Designing a minibinder against a GrpB family protein

How does a small helical protein hold a surface that offers plenty of charge and little grease? That is the problem posed by our site on a GrpB family protein from Neorhodopirellula lusitana. One part is a helix rich in glutamate, with a proline and an isoleucine as nonpolar footholds. The other consists of loops presenting histidines, glycines and exposed backbone. Any polar group that a binder covers here gives up water and needs a partner in exchange.

Here is the target sequence: MQSPWTDEDSKDPSSAIRLMHHDARWKQEFEQTRSGILQCCEGRVVEVEHVGATAVGGLIARPVIDVVAVVADPCDLSEAVDLIIGLNFRTVDLSPWVGRLPPKTGPGATQCCVKPRHGSPTHLVYVVSQGAALLSQMVRLRDYLRAAPERAIELEEKKLEIWRGTDADPLAYYEAMANEFEELQRKLGQ

And here is our starting binder, 64 residues long: GVEELLKAYDKQMKKMEEYKHDPQGLYSHFLKAMAVAEKLDAKLGTNLSEEVEKEYRKLKRESQ

Structure prediction before any mutation:
Amino acid sequence: MQSPWTDEDSKDPSSAIRLMHHDARWKQEFEQTRSGILQCCEGRVVEVEHVGATAVGGLIARPVIDVVAVVADPCDLSEAVDLIIGLNFRTVDLSPWVGRLPPKTGPGATQCCVKPRHGSPTHLVYVVSQGAALLSQMVRLRDYLRAAPERAIELEEKKLEIWRGTDADPLAYYEAMANEFEELQRKLGQ
Amino acid sequence: GVEELLKAYDKQMKKMEEYKHDPQGLYSHFLKAMAVAEKLDAKLGTNLSEEVEKEYRKLKRESQ
Repeated sequence: MQSPWTDEDSKDPSSAIRLMHHDARWKQEFEQTRSGILQCCEGRVVEVEHVGATAVGGLIARPVIDVVAVVADPCDLSEAVDLIIGLNFRTVDLSPWVGRLPPKTGPGATQCCVKPRHGSPTHLVYVVSQGAALLSQMVRLRDYLRAAPERAIELEEKKLEIWRGTDADPLAYYEAMANEFEELQRKLGQ
Repeated sequence: GVEELLKAYDKQMKKMEEYKHDPQGLYSHFLKAMAVAEKLDAKLGTNLSEEVEKEYRKLKRESQ
């Protein structure tokens, strides 16, 4: 099974997780994507948030811009996804890799898109409806790490330990990181 | 707490020196040092953020 974080056309049977120092251009790339999504969706998307490690200044990250795009009307979710695909995105099913995302349909549904349509992903968009738990969870974690740089630095150190300990294997890395984020979310919910 | 912030500040200042020949690494550690320094300045009334900025400019100049 080929990871959604690798070039679809690559014949490499495995693709290690790559971590990069913070790149000043990540904010600019997010802003460009936000503008495109808001414009192409013609009012269906009411909020676009930069989330994940690239949204926290100075933090080491996979060079993938994580984005949450929020539709006001749940009935518009599929159409918003179709419009976003027109911005050189493709849909992706992350469930085999992370196993903790909401279903693609029903209450609280999430659909995922990556850009570019062909090649190694540089952007990952979670398309959700208003009030989705995923949105509040990712924004809360981002805001916490921005406000507590000592905690962001601690998380970076744990991320590097996990990255080395899993030999950058995508499934092992994602599972271990998901456990860390669940623990952080639990502490923040207390 | 303040003690954790001071430890983080010291560590990031040392990391800036360590990465002075890697512009992205230097910048990343500068951002972390600055965020910690700004929080310390707010709590303590210090000028640590000015020291971080001076050190960053110095290291950029020396790194050619």

Every structure and outcome we discuss is a computed prediction, and none is a measurement.

At the outset, the binder's first helix lies along the target helix, its second reaches both that helix and the loops, and its third makes no steady contact. Each step modifies the best design so far.

1. We begin with G1P, which is predicted to stabilize the complex. Neither glycine nor proline makes lasting contact with the target from this tip of the binder, so the contacts do not explain the gain. Proline may restrain the chain leading into the first helix. We keep it.

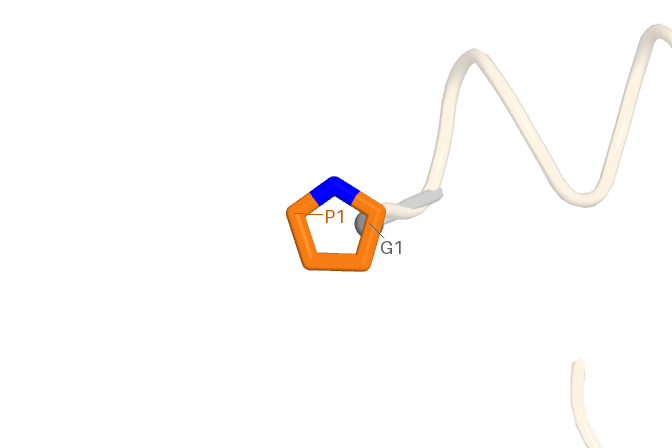
The G1P substitution, with no target residue near enough to draw; close-ups show the old side chain in gray, the new one in orange and target residues in blue. These views use one predicted model apiece and draw its polar contacts as dashes; a bond that most other predictions lack is treated as absent in the text.

2. E50K, a charge reversal in the third helix, is predicted to be harmless but brings no gain. Neither side chain engages the target, so the new positive charge is probably too remote to profit from the acidic site. E50 stays.

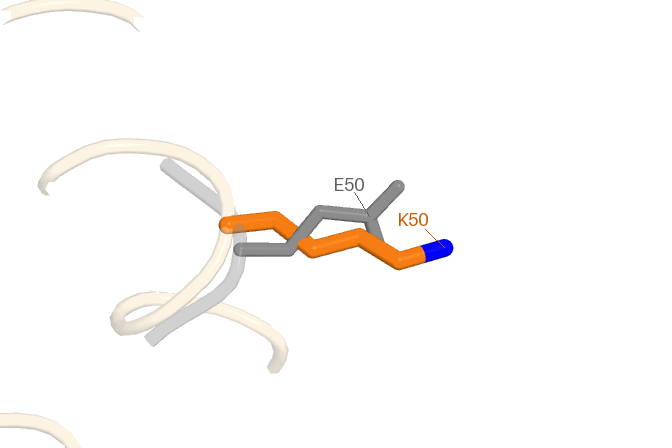
The E50K substitution, with no target residue close enough to appear.

3. Q24N and K32S, made together in the second helix, are predicted to destabilize the complex severely. Beforehand, binder Q24 rests against target H21 and hydrogen-bonds to its backbone. Binder K32 lies against target G58, I153 and E156, hydrogen-bonding to the G58 backbone and forming a salt bridge with E156. The variant cannot be placed reliably on the target. Shorter side chains plausibly fall short of these partners, but we cannot divide the blame, and we keep neither.

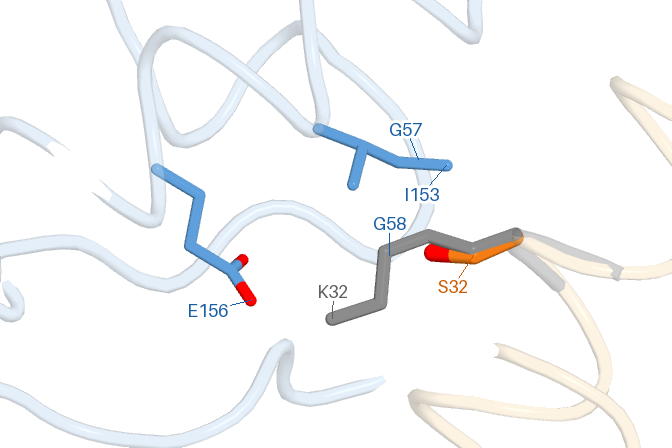
K32S laid onto the earlier design's pose, with target G57, G58, I153 and E156.

4. L31S, also in the second helix, is predicted to diminish binding. Leucine nestles against target H22, G57 and G58, whereas serine only grazes the glycines, and binder S28 loses its hydrogen bond to the target H22 backbone. Glycines leave the main chain open to a nonpolar side chain, and serine seems too small and polar to cover it. We retain leucine.

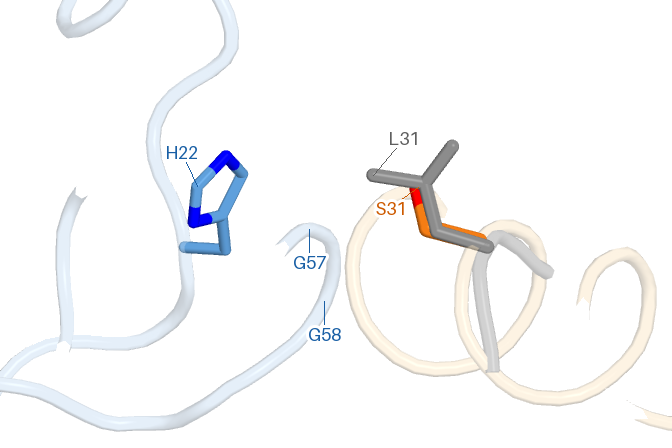
L31S beside target H22, G57 and G58.

5. The pair Q24A and L31A comes out far behind in the prediction. Alanine has neither the amide that binder Q24 offers the backbone of target H21 nor the bulk that binder L31 sets against target H22, G57 and G58, and no dependable binding arrangement emerges. Step 4 suggests that losing leucine contributes, while the share due to glutamine remains unknown. Both substitutions are dropped.

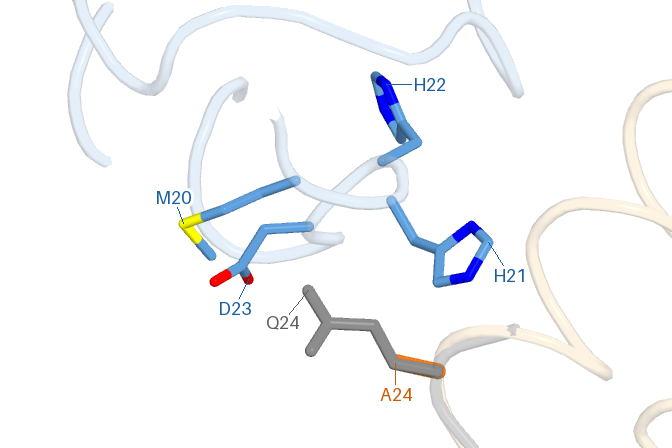
Q24A laid onto the earlier design's pose, with target M20, H21, H22 and D23.

6. For K11P, in the first helix, the predicted effect is strongly negative. The lysine forms a salt bridge with target E157, and with proline the binder's placement becomes uncertain. Proline removes the charge and also lacks the backbone amide hydrogen that a helix needs. A residue that suits the start of the chain may therefore distort the middle of a helix. K11 remains.

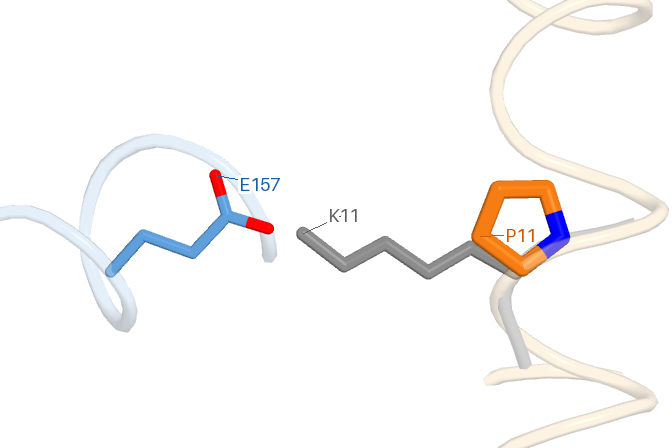
K11P laid onto the earlier design's pose, with target E157.

7. H29Y, in the second helix, is predicted to boost binding. The binder's histidine only brushes target H21, while tyrosine settles against it. A larger aromatic ring presumably closes the gap and offers the target's imidazole a broader surface. Y29 joins P1 in the best design so far.

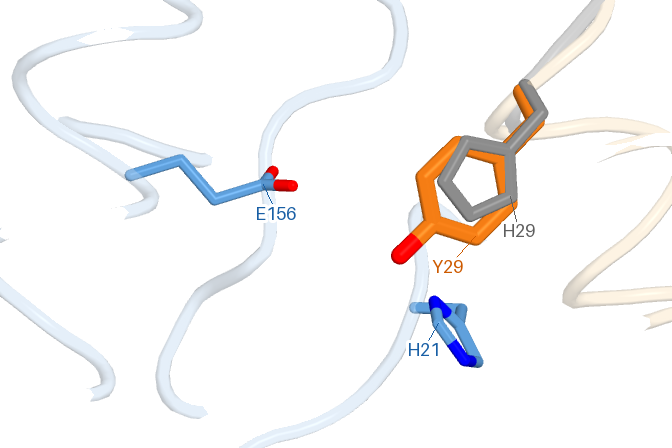
H29Y with target H21 and E156.

8. E4D in the first helix and E62I in the third are together predicted to be helpful. The shorter aspartate preserves the salt bridge to target R151, although it sits near the like charge of target E154, and binder A8 now meets target E150. Position 62 has no steady contact before or after. The first helix may seat more closely, or isoleucine may benefit the binder's own fold; this step cannot tell us which. We carry both forward.

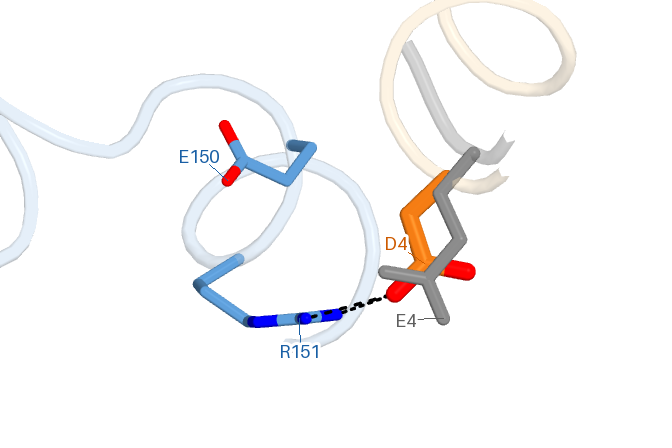
E4D with target E150 and R151.

9. K32Y is predicted to be very harmful. The lysine in the second helix links the target's loop and helix, reaching the G58 backbone, the nonpolar I153 and the charged E156. With tyrosine, the binder finds no convincing position. A rigid, neutral ring probably cannot replace a slender chain with a positive tip. This agrees with step 3, and here the position is tested alone. We keep lysine.

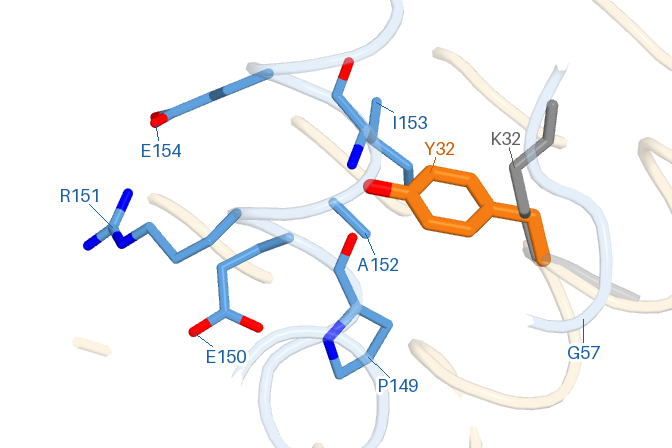
K32Y laid onto the earlier design's pose, with target G57 and P149 through E154.

10. K60Y, in the third helix, comes out about level in the prediction. Neither residue holds any contact with the target, so the added ring apparently has no partner there. The best design so far is unchanged.

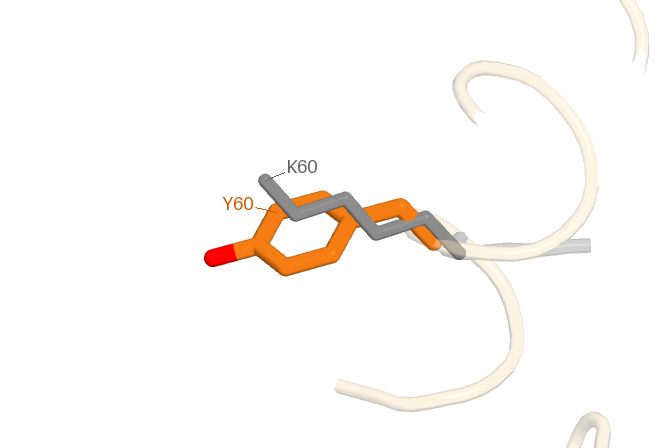
The K60Y substitution, with no target residue within drawing distance.

11. For H21G, which changes the binder's own H21, the predicted effect is neutral. This loop position makes no persistent contact with the target as histidine or glycine, and the loop seems to tolerate the extra flexibility. The histidine stays.

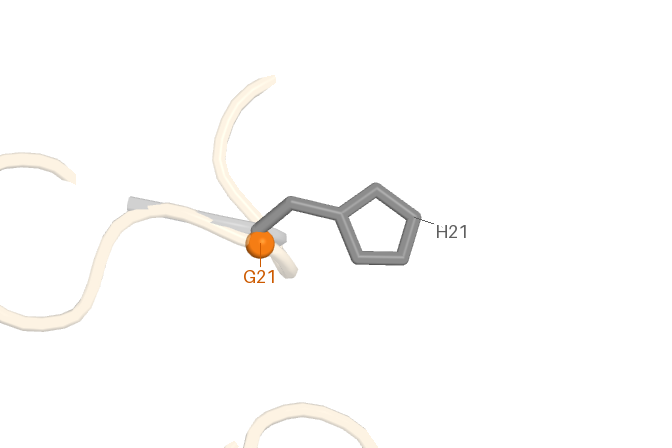
The binder's H21G substitution, with no target residue near enough to show.

12. L5R, in the first helix, is predicted to destabilize the complex. Leucine leans on target E150, and arginine keeps that contact while adding a salt bridge. But look at binder K39: it loses its own salt bridge to E150 and trades its hydrogen bond to the target A147 backbone for simple contact. The positive side chains appear to compete for the same glutamate, so the new pairing displaces an existing one. We stay with leucine.

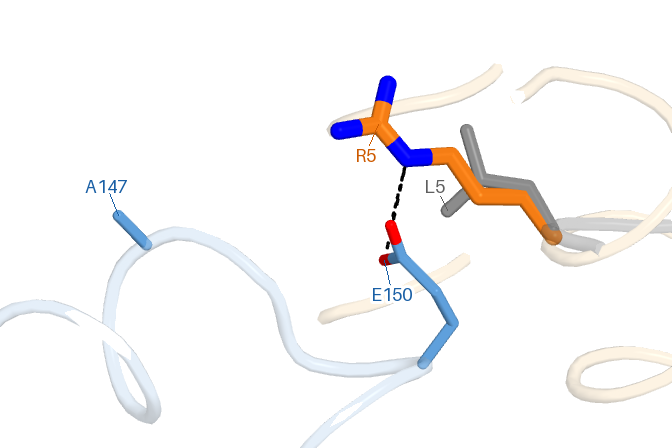
L5R with target A147 and E150.

13. Q12F, further along the first helix, is predicted to diminish binding sharply. Glutamine lies against target I153, and phenylalanine might seem a natural partner for isoleucine, yet the variant has no well-defined place on the target. The ring may be too bulky for a spot where binder K32 also meets I153, though we have no new contacts to confirm that. Q12 is retained.

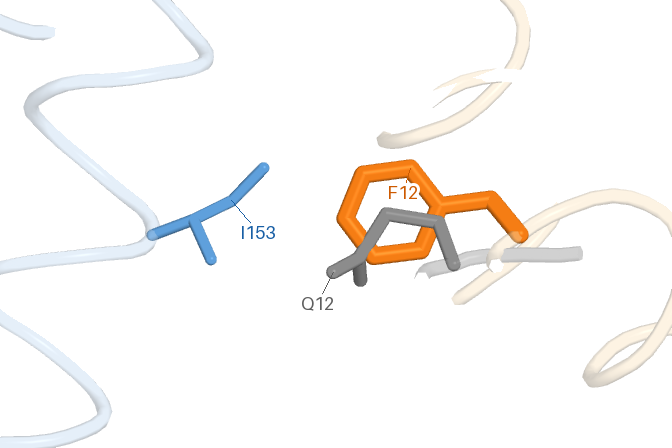
Q12F laid onto the earlier design's pose, with target I153.

14. D4Q combined with V36F comes out far behind in the prediction. The neutral glutamine loses the salt bridge to target R151. In the second helix, valine touches target P149, while phenylalanine spreads over P149, E150 and I153. Binder S28 gains a hydrogen bond to the target G58 backbone, but binder L5 and A8 leave target E150, and binder K11 loses its salt bridge to target E157. The first helix seems to lift away, whether released by the lost charge, wedged off by the ring, or both. Neither substitution is kept.

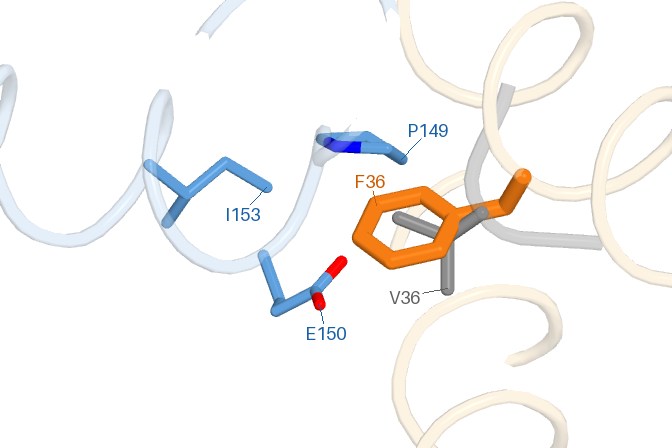
V36F with target P149, E150 and I153.

15. Y29F is predicted to be harmless, with no real advantage. Phenylalanine rests on target H21 just as tyrosine does. Taken with step 7, this suggests that the six-membered ring provides the benefit over histidine and the hydroxyl matters little. We continue with tyrosine.

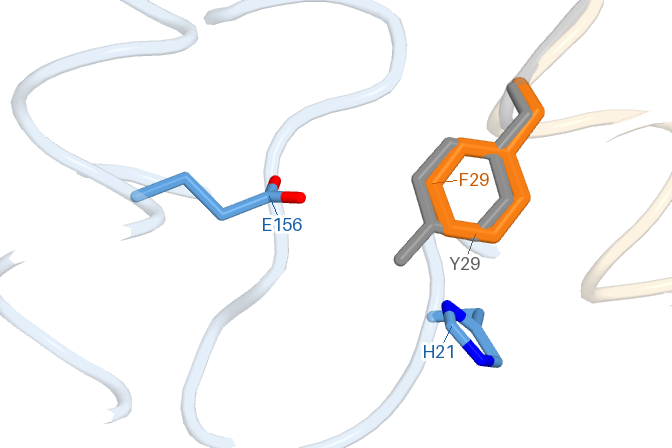
Y29F with target H21 and E156.

16. For G25S, in the second helix, the predicted effect is negative. Glycine scarcely reaches target H21; serine makes fuller contact, but binder Y19 loses its hold on that histidine. Binder S28 also exchanges its packing against target G58 for a backbone hydrogen bond. Even a small side chain here seems to crowd its neighbors, so glycine stays.

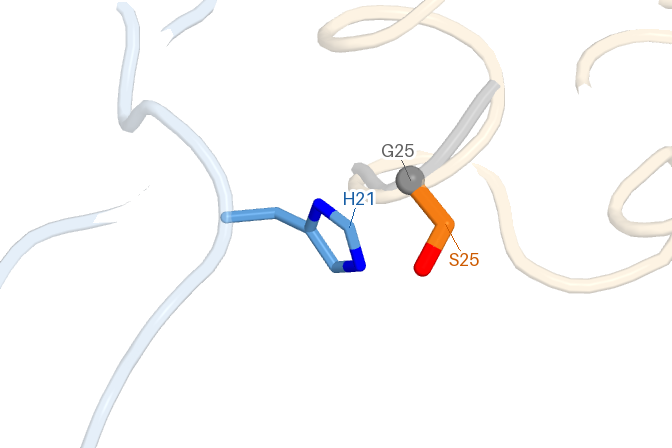
G25S beside target H21.

The best design overall is thus the one from step 8, carrying G1P, E4D, H29Y and E62I. It comes out far ahead of the start in the prediction, and its interface is modelled with confidence.

Its sequence is: PVEDLLKAYDKQMKKMEEYKHDPQGLYSYFLKAMAVAEKLDAKLGTNLSEEVEKEYRKLKRISQ

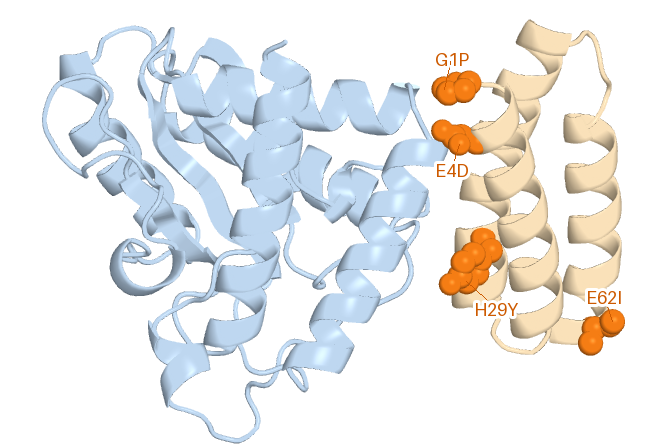
The whole final complex, with the target in pale blue, the binder in pale orange and the side chains that differ from the start as orange spheres.

So what does this target want? The predictions favor an interface centered on the binder's second helix, with a lysine at 32 that reaches target G58, I153 and E156, and a sizeable nonpolar residue such as leucine at 31 to cover the loops. Around target H21, they favor tyrosine or phenylalanine at binder position 29 and the room left by glycine at 25. Binder Q24 and S28 supply hydrogen bonds to the loop backbone, though neither is tested alone.

Along the target helix, the favored design matches charges: binder D4 with target R151, binder K11 with target E157, and binder K39 with target E150. Between them sit the binder's moderately sized L5, Q12 and V36. The predictions argue against proline within the first helix, aromatic rings at 12 or 32 and possibly 36, a small residue at 31, and a positive charge at 5 that competes for an already paired glutamate. On this surface, a new contact has to be weighed against the ones it displaces.